# Supplementary Note: Sequential Substitutions in a Nanobody Modelled Against a Thiamine-Binding Protein Domain

The target was a thiamine-binding protein domain-containing protein from *Mucispirillum*.

Target sequence: MYIEINLSIEKSGGEENLPKVIEAVKEAVSGKFPDAEVIVRKGFFKTIDGVYSDDLYAEGEARQLLKIVRERVLKS

Starting nanobody sequence: EVQLVESGGGVVQPGGSLRLSCVASRIIFSGSPMAWYRQTPGNQRDWLATIFTLGKTTYADSVKGRFTVSRDNAKNTVYLQMNSLRPEDTALYYCRDNFLEYWGQGTLVTVSS

This is the structural model for those sequences.
Amino acid sequence: MYIEINLSIEKSGGEENLPKVIEAVKEAVSGKFPDAEVIVRKGFFKTIDGVYSDDLYAEGEARQLLKIVRERVLKS
Amino acid sequence: EVQLVESGGGVVQPGGSLRLSCVASRIIFSGSPMAWYRQTPGNQRDWLATIFTLGKTTYADSVKGRFTVSRDNAKNTVYLQMNSLRPEDTALYYCRDNFLEYWGQGTLVTVSS
Repeated sequence: MYIEINLSIEKSGGEENLPKVIEAVKEAVSGKFPDAEVIVRKGFFKTIDGVYSDDLYAEGEARQLLKIVRERVLKS
Repeated sequence: EVQLVESGGGVVQPGGSLRLSCVASRIIFSGSPMAWYRQTPGNQRDWLATIFTLGKTTYADSVKGRFTVSRDNAKNTVYLQMNSLRPEDTALYYCRDNFLEYWGQGTLVTVSS
């Protein structure tokens, strides 16, 4: 199982916040799917996230975890 | 406008090999996972392989070990190397951009003696 998350720079609170968002999202997704290879990184697109997996259930769960975890990290 | 153009299909004998190409235009190709599918008449498109943005590859069990997906981001091209072809591999082969959710028009592969 492979899960790849490419983070929107804008939705992640800019470049300065990316390292902590990356760490938190990777930890949450790896916790849910401990046997998966999980990649979380700065994406290619400023405003759009990419969440991809070879497993459709994992892809949907990872998308939901991204939303929840990033929101917690980025408290206004 | 995004366009995906497959090529390299043809007629080949069982046990033969073909290399398919899919060229993309007007996209940030390196940011898109790219996939190959195939379709026979009256059936859904079957997933075969995906290559992700960092080069990780995944395969359907039916083609694992026989098919290899690769990409050349400098040429906006994804490839499918098909070895040990069988009559059941006869199909229309499509590439897909999994970020934009866009399909090519397909290239026909016929495996027959």

Throughout this note, structures and effects on binding are computed inferences, not experimental observations.

## Trial 1: T58N

T58N was made in CDR2 of the starting nanobody (both chains are numbered sequentially). The variant was predicted to show weaker binding than the best design so far, which was therefore kept. In the starting design, binder T58 lay against target D54, a loop residue. In the model, N58 formed a hydrogen bond to that same aspartate. The contacts do not explain the loss, since on paper the polar interaction had improved.

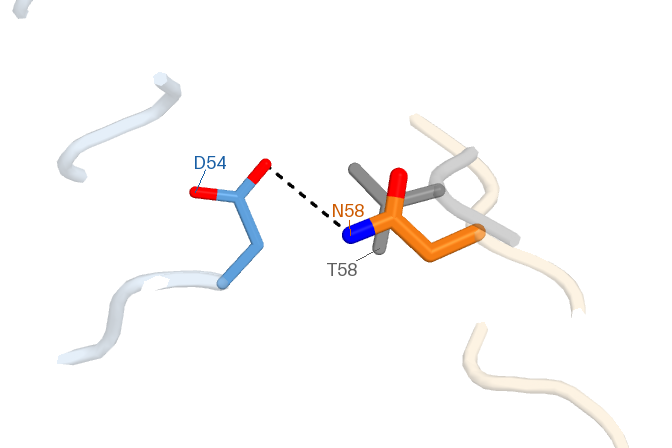
Close-up of T58N beside target residue D54, with the old side chain in gray, the new one in orange and the target's residues in blue. Throughout, dashed lines are the polar contacts of just the one model drawn; a bond that most other predictions lack is treated as absent in the text.

## Trial 2: G31F and K56W

G31F in CDR1 was combined with K56W in CDR2. Once both were adopted, the binder was predicted to hold the target far more loosely, and neither was carried forward. G31 had made only slight contact with target F44, F45 and Y52, while K56 lay against Y2 and formed a salt bridge with E37. The variant had no reliably modelled interface. Tryptophan carries no charge to pair with E37, which may have contributed, but the trial does not separate the two substitutions.

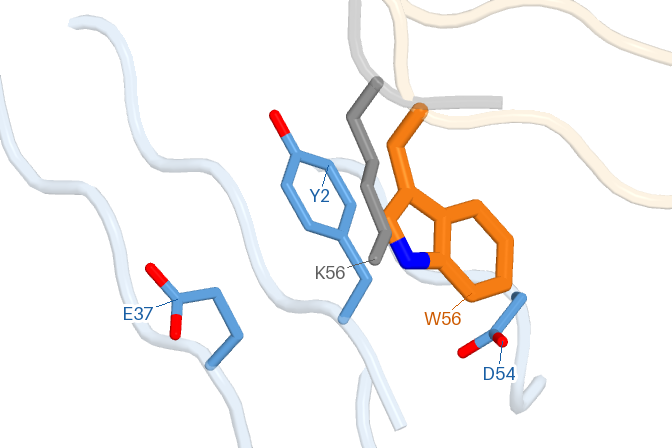
Close-up of K56W, from the G31F and K56W variant, with target residues Y2, E37 and D54.

## Trial 3: F99Y

F99Y was a single substitution in CDR3. Modelled in complex with the target, the variant was predicted to be a weaker binder, and F99 was retained. Both the original phenylalanine and the new tyrosine touched target F45, I48 and Y52. The list of contacts therefore does not account for the result. One possible inference is that the added hydroxyl was poorly suited to a largely nonpolar setting.

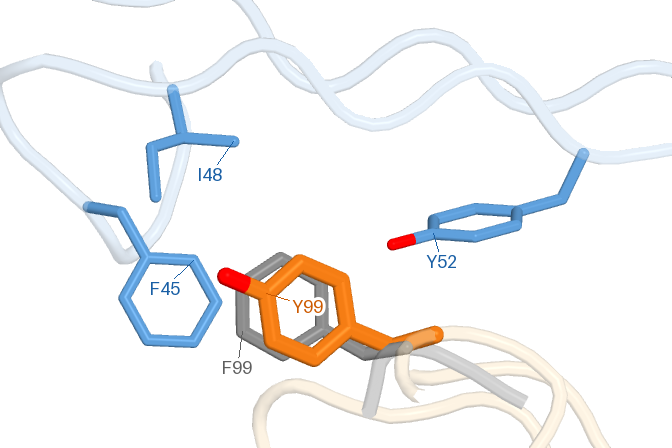
Close-up of F99Y with target residues F45, I48 and Y52.

## Trial 4: F52R

F52R replaced an aromatic CDR2 residue with a positively charged one. With F52R in place, the binder was predicted to underperform the best design so far by a wide margin, and the substitution was dropped. F52 had rested against target Y2, Y52, S53 and D54, whereas R52 had no dependable modelled placement. Although arginine could in principle pair with D54, it lacks the aromatic ring that F52 offered to the two tyrosines, a likely reason for the loss.

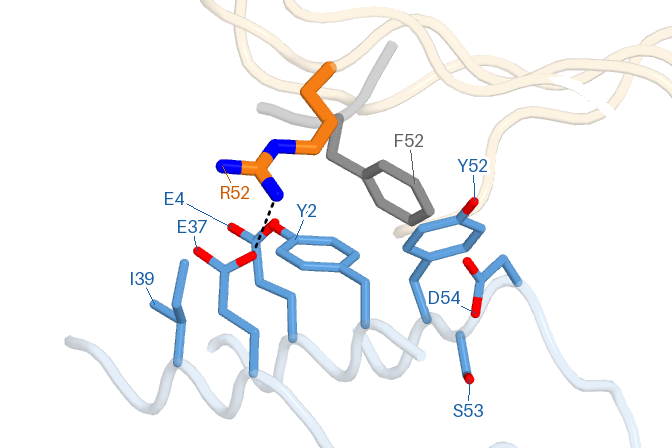
Close-up of F52R with target residues Y2, E4, E37, I39, Y52, S53 and D54.

## Trial 5: F52L and F99V

F52L in CDR2 was paired with F99V in CDR3. The variant was predicted to show far weaker binding than the best design so far, which remained unchanged. The original F52 covered target Y2, Y52, S53 and D54, and F99 covered F45, I48 and Y52. Neither replacement was placed with confidence. Both substitutions exchanged an aromatic ring for a smaller aliphatic group, which plausibly reduced the contact surface, but the pair does not show which mattered more.

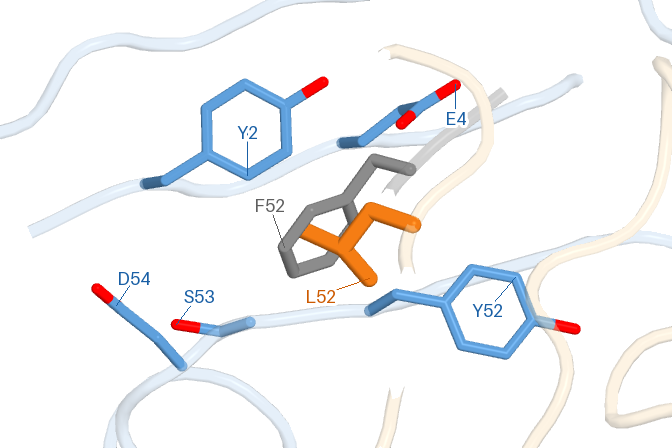
Close-up of F52L, from the F52L and F99V variant, with target residues Y2, E4, Y52, S53 and D54.

## Trial 6: F52L

F52L was then made alone. Once it was adopted, the binder was predicted to hold the target much more loosely, so F52 stayed. The phenylalanine's contacts with target Y2, Y52, S53 and D54 were not replaced by any reliably modelled set. This variant isolated the substitution: leucine at position 52 was enough for a large predicted loss by itself. Leucine is hydrophobic too, so the missing aromatic ring is the more likely cause.

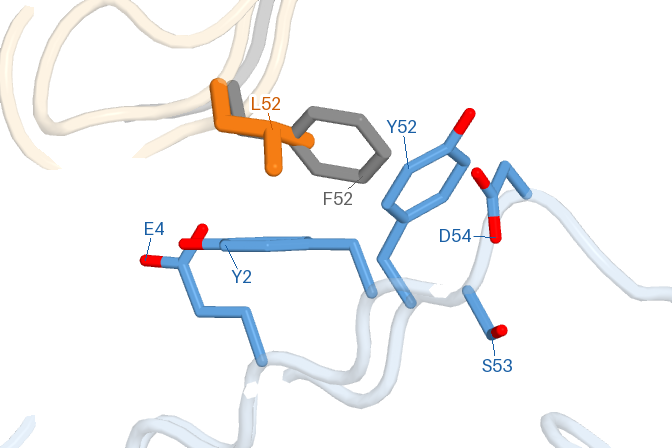
Close-up of F52L, made alone, with target residues Y2, E4, Y52, S53 and D54.

## Trial 7: F52Y and L54D

F52Y and L54D were made together in CDR2. Modelled in complex with the target, the variant was predicted to be a far weaker binder, and both substitutions were set aside. F52 had contacted target Y2, Y52, S53 and D54, and L54 had lain against R41. Neither new residue had a trustworthy placement. An aspartate near R41 might have seemed favorable on charge alone, yet no such pairing could be relied on in the model. The contacts do not show which substitution was responsible.

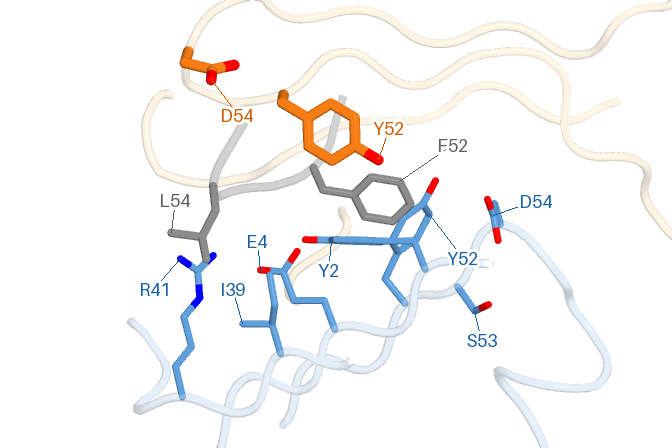
Close-up of F52Y and L54D with target residues Y2, E4, I39, R41, Y52, S53 and D54.

## Trial 8: S30V and L54I

S30V in CDR1 was combined with L54I in CDR2. With both in place, the binder was predicted to outperform the best design so far, and both were carried forward. S30 had made only marginal contact with target F44, while V30 rested against it. I54 kept the contact that L54 had made with R41. Elsewhere, the unchanged binder residue T53 gained a hydrogen bond to N6. The nonpolar match between valine and F44 may have helped, but the gain belongs to the pair.

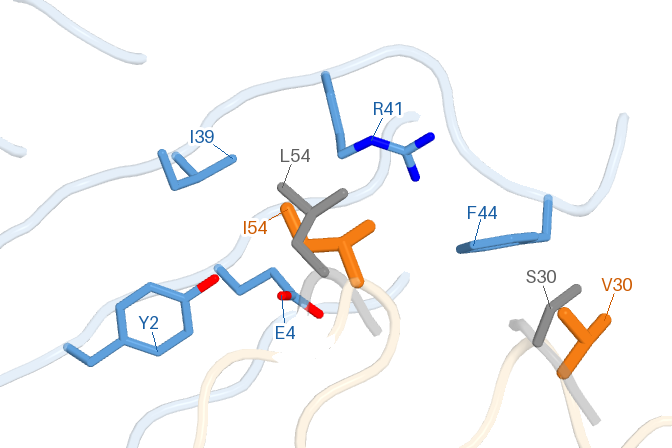
Close-up of S30V and L54I with target residues Y2, E4, I39, R41 and F44.

## Trial 9: G31N and F99V

G31N and F99V were added to the design carrying V30 and I54. The variant was predicted to show far weaker binding than the best design so far, and neither substitution was kept. G31 sat close to target F44, F45 and Y52 with little contact, and F99 in this model touched I48. No dependable interface was found for N31 or V99. Valine offers less nonpolar surface than phenylalanine, a possible factor, though the contribution of G31N remains unresolved.

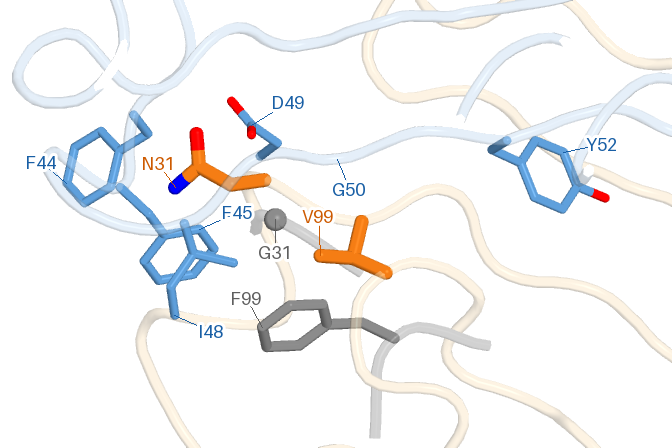
Close-up of G31N and F99V with target residues F44, F45, I48, D49, G50 and Y52.

## Trial 10: F52V and T53M

F52V and T53M changed two neighboring CDR2 residues. Once they were adopted, the binder was predicted to hold the target far more loosely, and the best design so far was retained. F52 had contacted target Y2, E4, Y52, S53 and D54. T53 had lain against F44 and formed hydrogen bonds to E4 and N6, with a further one from its backbone to E4. Neither replacement was confidently placed. Methionine cannot reproduce the hydrogen bonding of threonine's hydroxyl, but the loss cannot be assigned to either substitution.

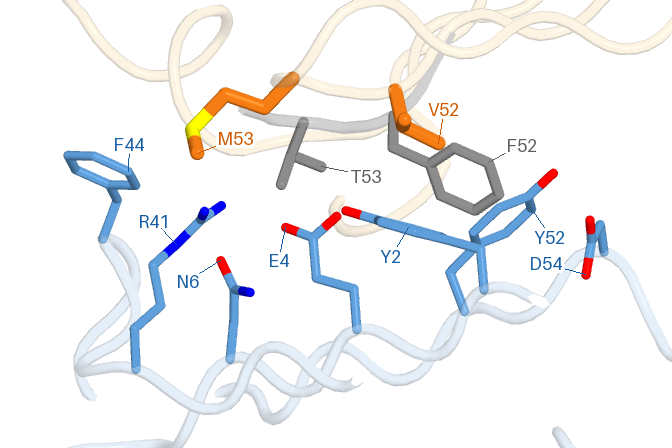
Close-up of F52V and T53M with target residues Y2, E4, N6, R41, F44, Y52 and D54.

## Trial 11: K56F

K56F was made alone in CDR2. Modelled in complex with the target, the variant was predicted to be a far weaker binder, so K56 was preserved. The lysine had touched target Y2 while forming a salt bridge with E37. F56 had no reliable modelled contacts. Phenylalanine could in principle suit Y2, but it cannot balance the negative charge of E37, which probably explains at least part of the loss.

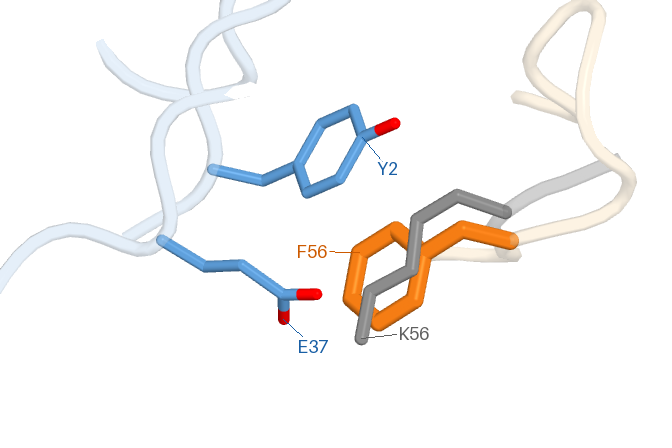
Close-up of K56F with target residues Y2 and E37.

## Trial 12: G31R and P33L

G31R and P33L were both placed in CDR1. With the two in place, the binder was predicted to underperform the best design so far by a wide margin, and neither was retained. R31 reached target F44 and F45 more fully than G31 had, and L33 still touched Y52 as P33 did. However, the binder was modelled in a different pose. Those local contacts therefore do not explain the loss, and the substitutions cannot be judged separately.

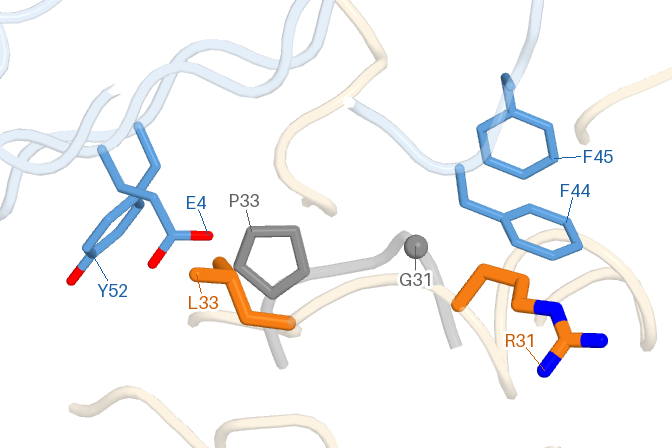
Close-up of G31R and P33L with target residues E4, F44, F45 and Y52.

## Trial 13: I28V and G31K

I28V and G31K also changed CDR1. The variant was predicted to show far weaker binding than the best design so far, which was kept. V28 still touched target F45, and K31 lay against F44, but the pose shifted. Binder T50 gained contact and a hydrogen bond with Y52, and T53 gained contact with E4. In exchange, V30 lost F44, F52 lost S53, and T53 lost its hydrogen bond to N6. The charged lysine may have fitted poorly beside the phenylalanines, although I28V was not tested apart from it.

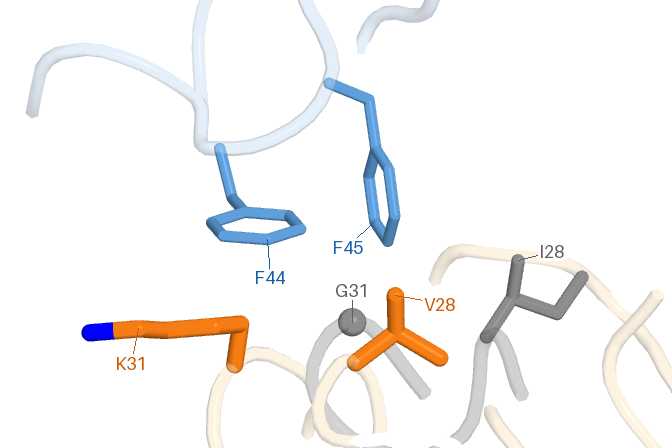
Close-up of I28V and G31K with target residues F44 and F45.

## Trial 14: F52L

F52L was made alone again, now on the design carrying V30 and I54. Once it was adopted, the binder was predicted to hold the target far more loosely, and F52 was kept. The phenylalanine had contacted target Y2, E4, Y52, S53 and D54, while L52 had no dependable placement. The earlier substitutions had not made leucine tolerable here, consistent with a need for an aromatic ring.

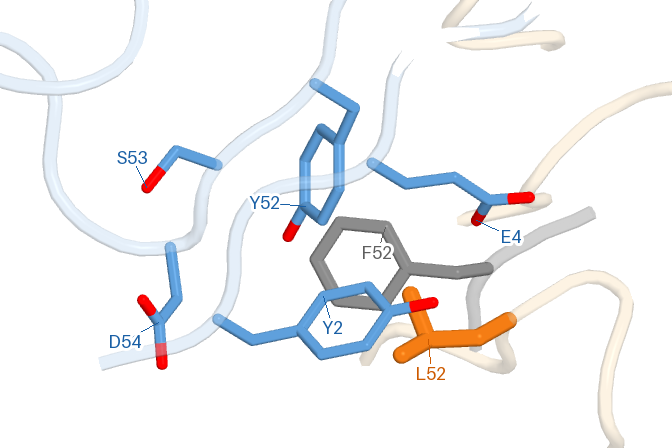
Close-up of F52L, on the design carrying V30 and I54, with target residues Y2, E4, Y52, S53 and D54.

## Trial 15: G31A

G31A was a single substitution in CDR1. Modelled in complex with the target, the variant was predicted to be a stronger binder, and A31 was carried forward. Where G31 had made slight contact with target F44, F45 and Y52, A31 rested against F44 and F45. Binder T53 also gained a hydrogen bond to R41, and I54 gained contact with I39. Alanine's small nonpolar side chain probably suited the phenylalanines while adding little bulk.

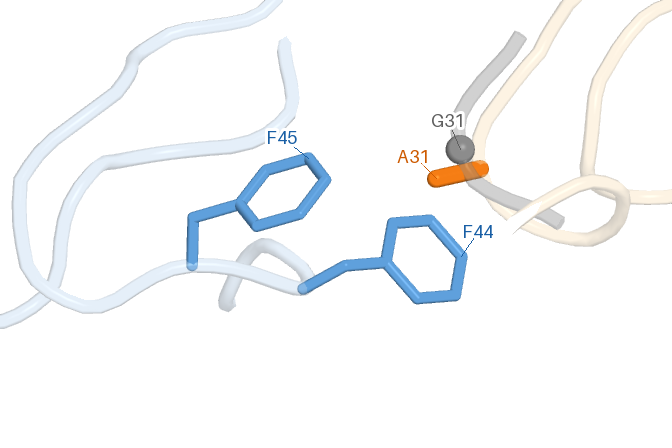
Close-up of G31A with target residues F44 and F45.

## Trial 16: F99A

F99A shortened the CDR3 side chain on the design now carrying A31. With F99A in place, the binder was predicted to underperform the best design so far, and F99 remained. The phenylalanine had contacted target F45, I48 and Y52, whereas A99 kept only Y52. The likely reason is the loss of nonpolar surface against F45 and I48.

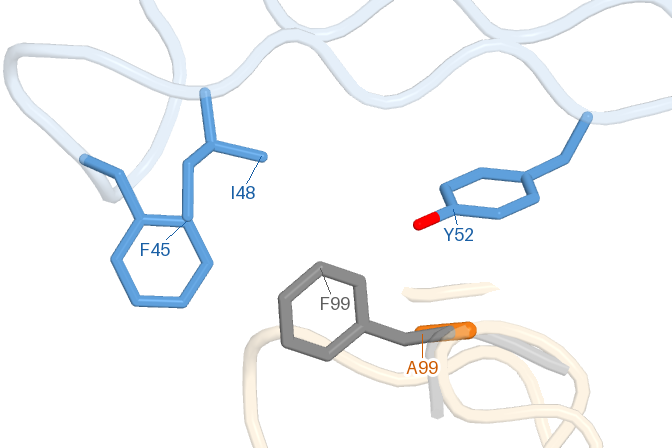
Close-up of F99A with target residues F45, I48 and Y52.

## Trial 17: T53V and I54Y

T53V and I54Y changed adjacent CDR2 residues. The variant was predicted to show far weaker binding than the best design so far, and neither was adopted. T53 had formed hydrogen bonds to target E4 and R41, another from its backbone to E4, and contact with F44. V53 kept only F44. Y54 touched E4, R41 and F44, but lost the I39 contact made by I54. The missing hydrogen bonds offer a plausible reason, though the two effects were not separated.

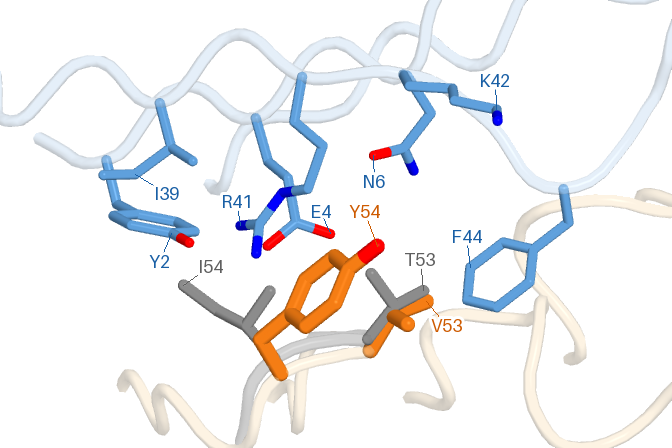
Close-up of T53V and I54Y with target residues Y2, E4, N6, I39, R41, K42 and F44.

## Trial 18: N98T

N98T was a single substitution in CDR3. Once it was adopted, the binder was predicted to hold the target far more loosely, so N98 was kept. N98 had only grazed target Y52, and T98 made no lasting contact with the target. The framework residue W47 also lost its contact with D54. These modest changes do not readily explain so large a predicted loss.

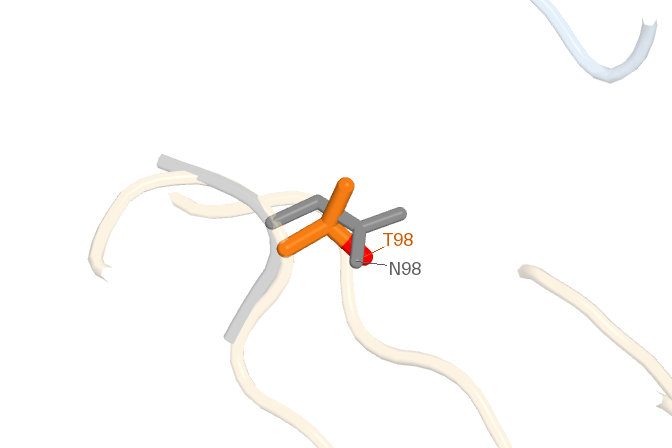
Close-up of N98T, with no target residue close enough to be drawn.

## Trial 19: F52L and F99L

F52L and F99L replaced both aromatic residues with leucine. Modelled in complex with the target, the variant was predicted to be a far weaker binder, and neither substitution was adopted. F52 had contacted target Y2, E4, Y52, S53 and D54, and F99 had contacted F45, I48 and Y52. No reliable placement was obtained for either leucine. F52L had already given a large predicted loss alone, so the added effect of F99L remains unknown.

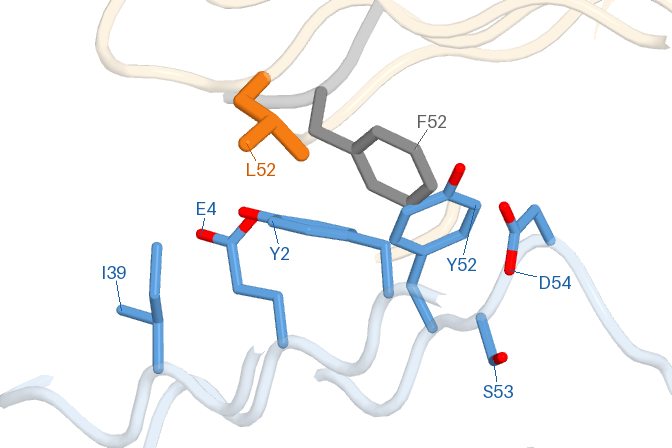
Close-up of F52L and F99L with target residues Y2, E4, I39, Y52, S53 and D54.

## Final design

The best design overall was the one from trial 15, carrying S30V, G31A and L54I. It was predicted to bind far more strongly than the starting nanobody, with a confidently modelled interface.

Final nanobody sequence: EVQLVESGGGVVQPGGSLRLSCVASRIIFVASPMAWYRQTPGNQRDWLATIFTIGKTTYADSVKGRFTVSRDNAKNTVYLQMNSLRPEDTALYYCRDNFLEYWGQGTLVTVSS

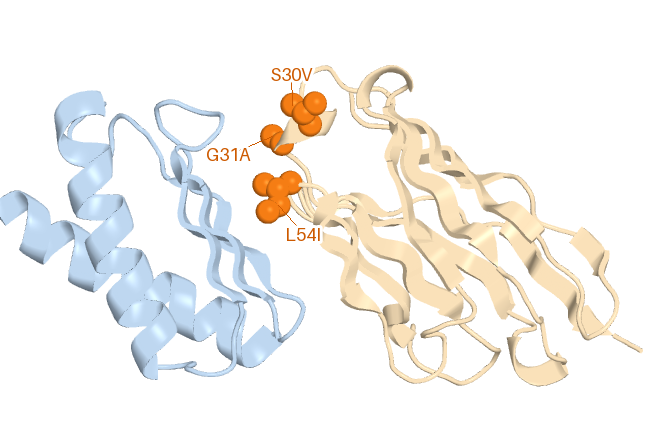
The whole final complex, with the target in pale blue, the binder in pale orange and the side chains that differ from the start shown as orange spheres.

## What this target wants from a binder

The predictions favor phenylalanine at binder position 52, set against target Y2, E4, Y52, S53 and D54. Leucine and arginine each brought large predicted losses alone, while tyrosine and valine were tested only in combinations, which also fared far worse. Phenylalanine is also favored at position 99, facing F45, I48 and Y52. Tyrosine and alanine were each predicted to be weaker there, and valine and leucine were tested only alongside other substitutions.

At position 56, the predictions favor a positively charged lysine that pairs with E37 while touching Y2; an aromatic residue there is best avoided. Threonine at 53 appears valuable for its hydrogen bonds to E4 and R41, although its replacements were never tested alone. At 54, isoleucine sits well against I39 and R41, but its predicted benefit arrived together with that of V30, which contacts F44.

Beside F44 and F45, position 31 favors a small nonpolar alanine. Larger or more polar residues there coincided with large predicted losses, always with a second substitution present. The predictions also favor keeping threonine at 58 and asparagine at 98, though the contacts do not explain why. More broadly, an added contact or hydrogen bond did not guarantee a better prediction, so a new interaction is best weighed against whether the whole pose is preserved.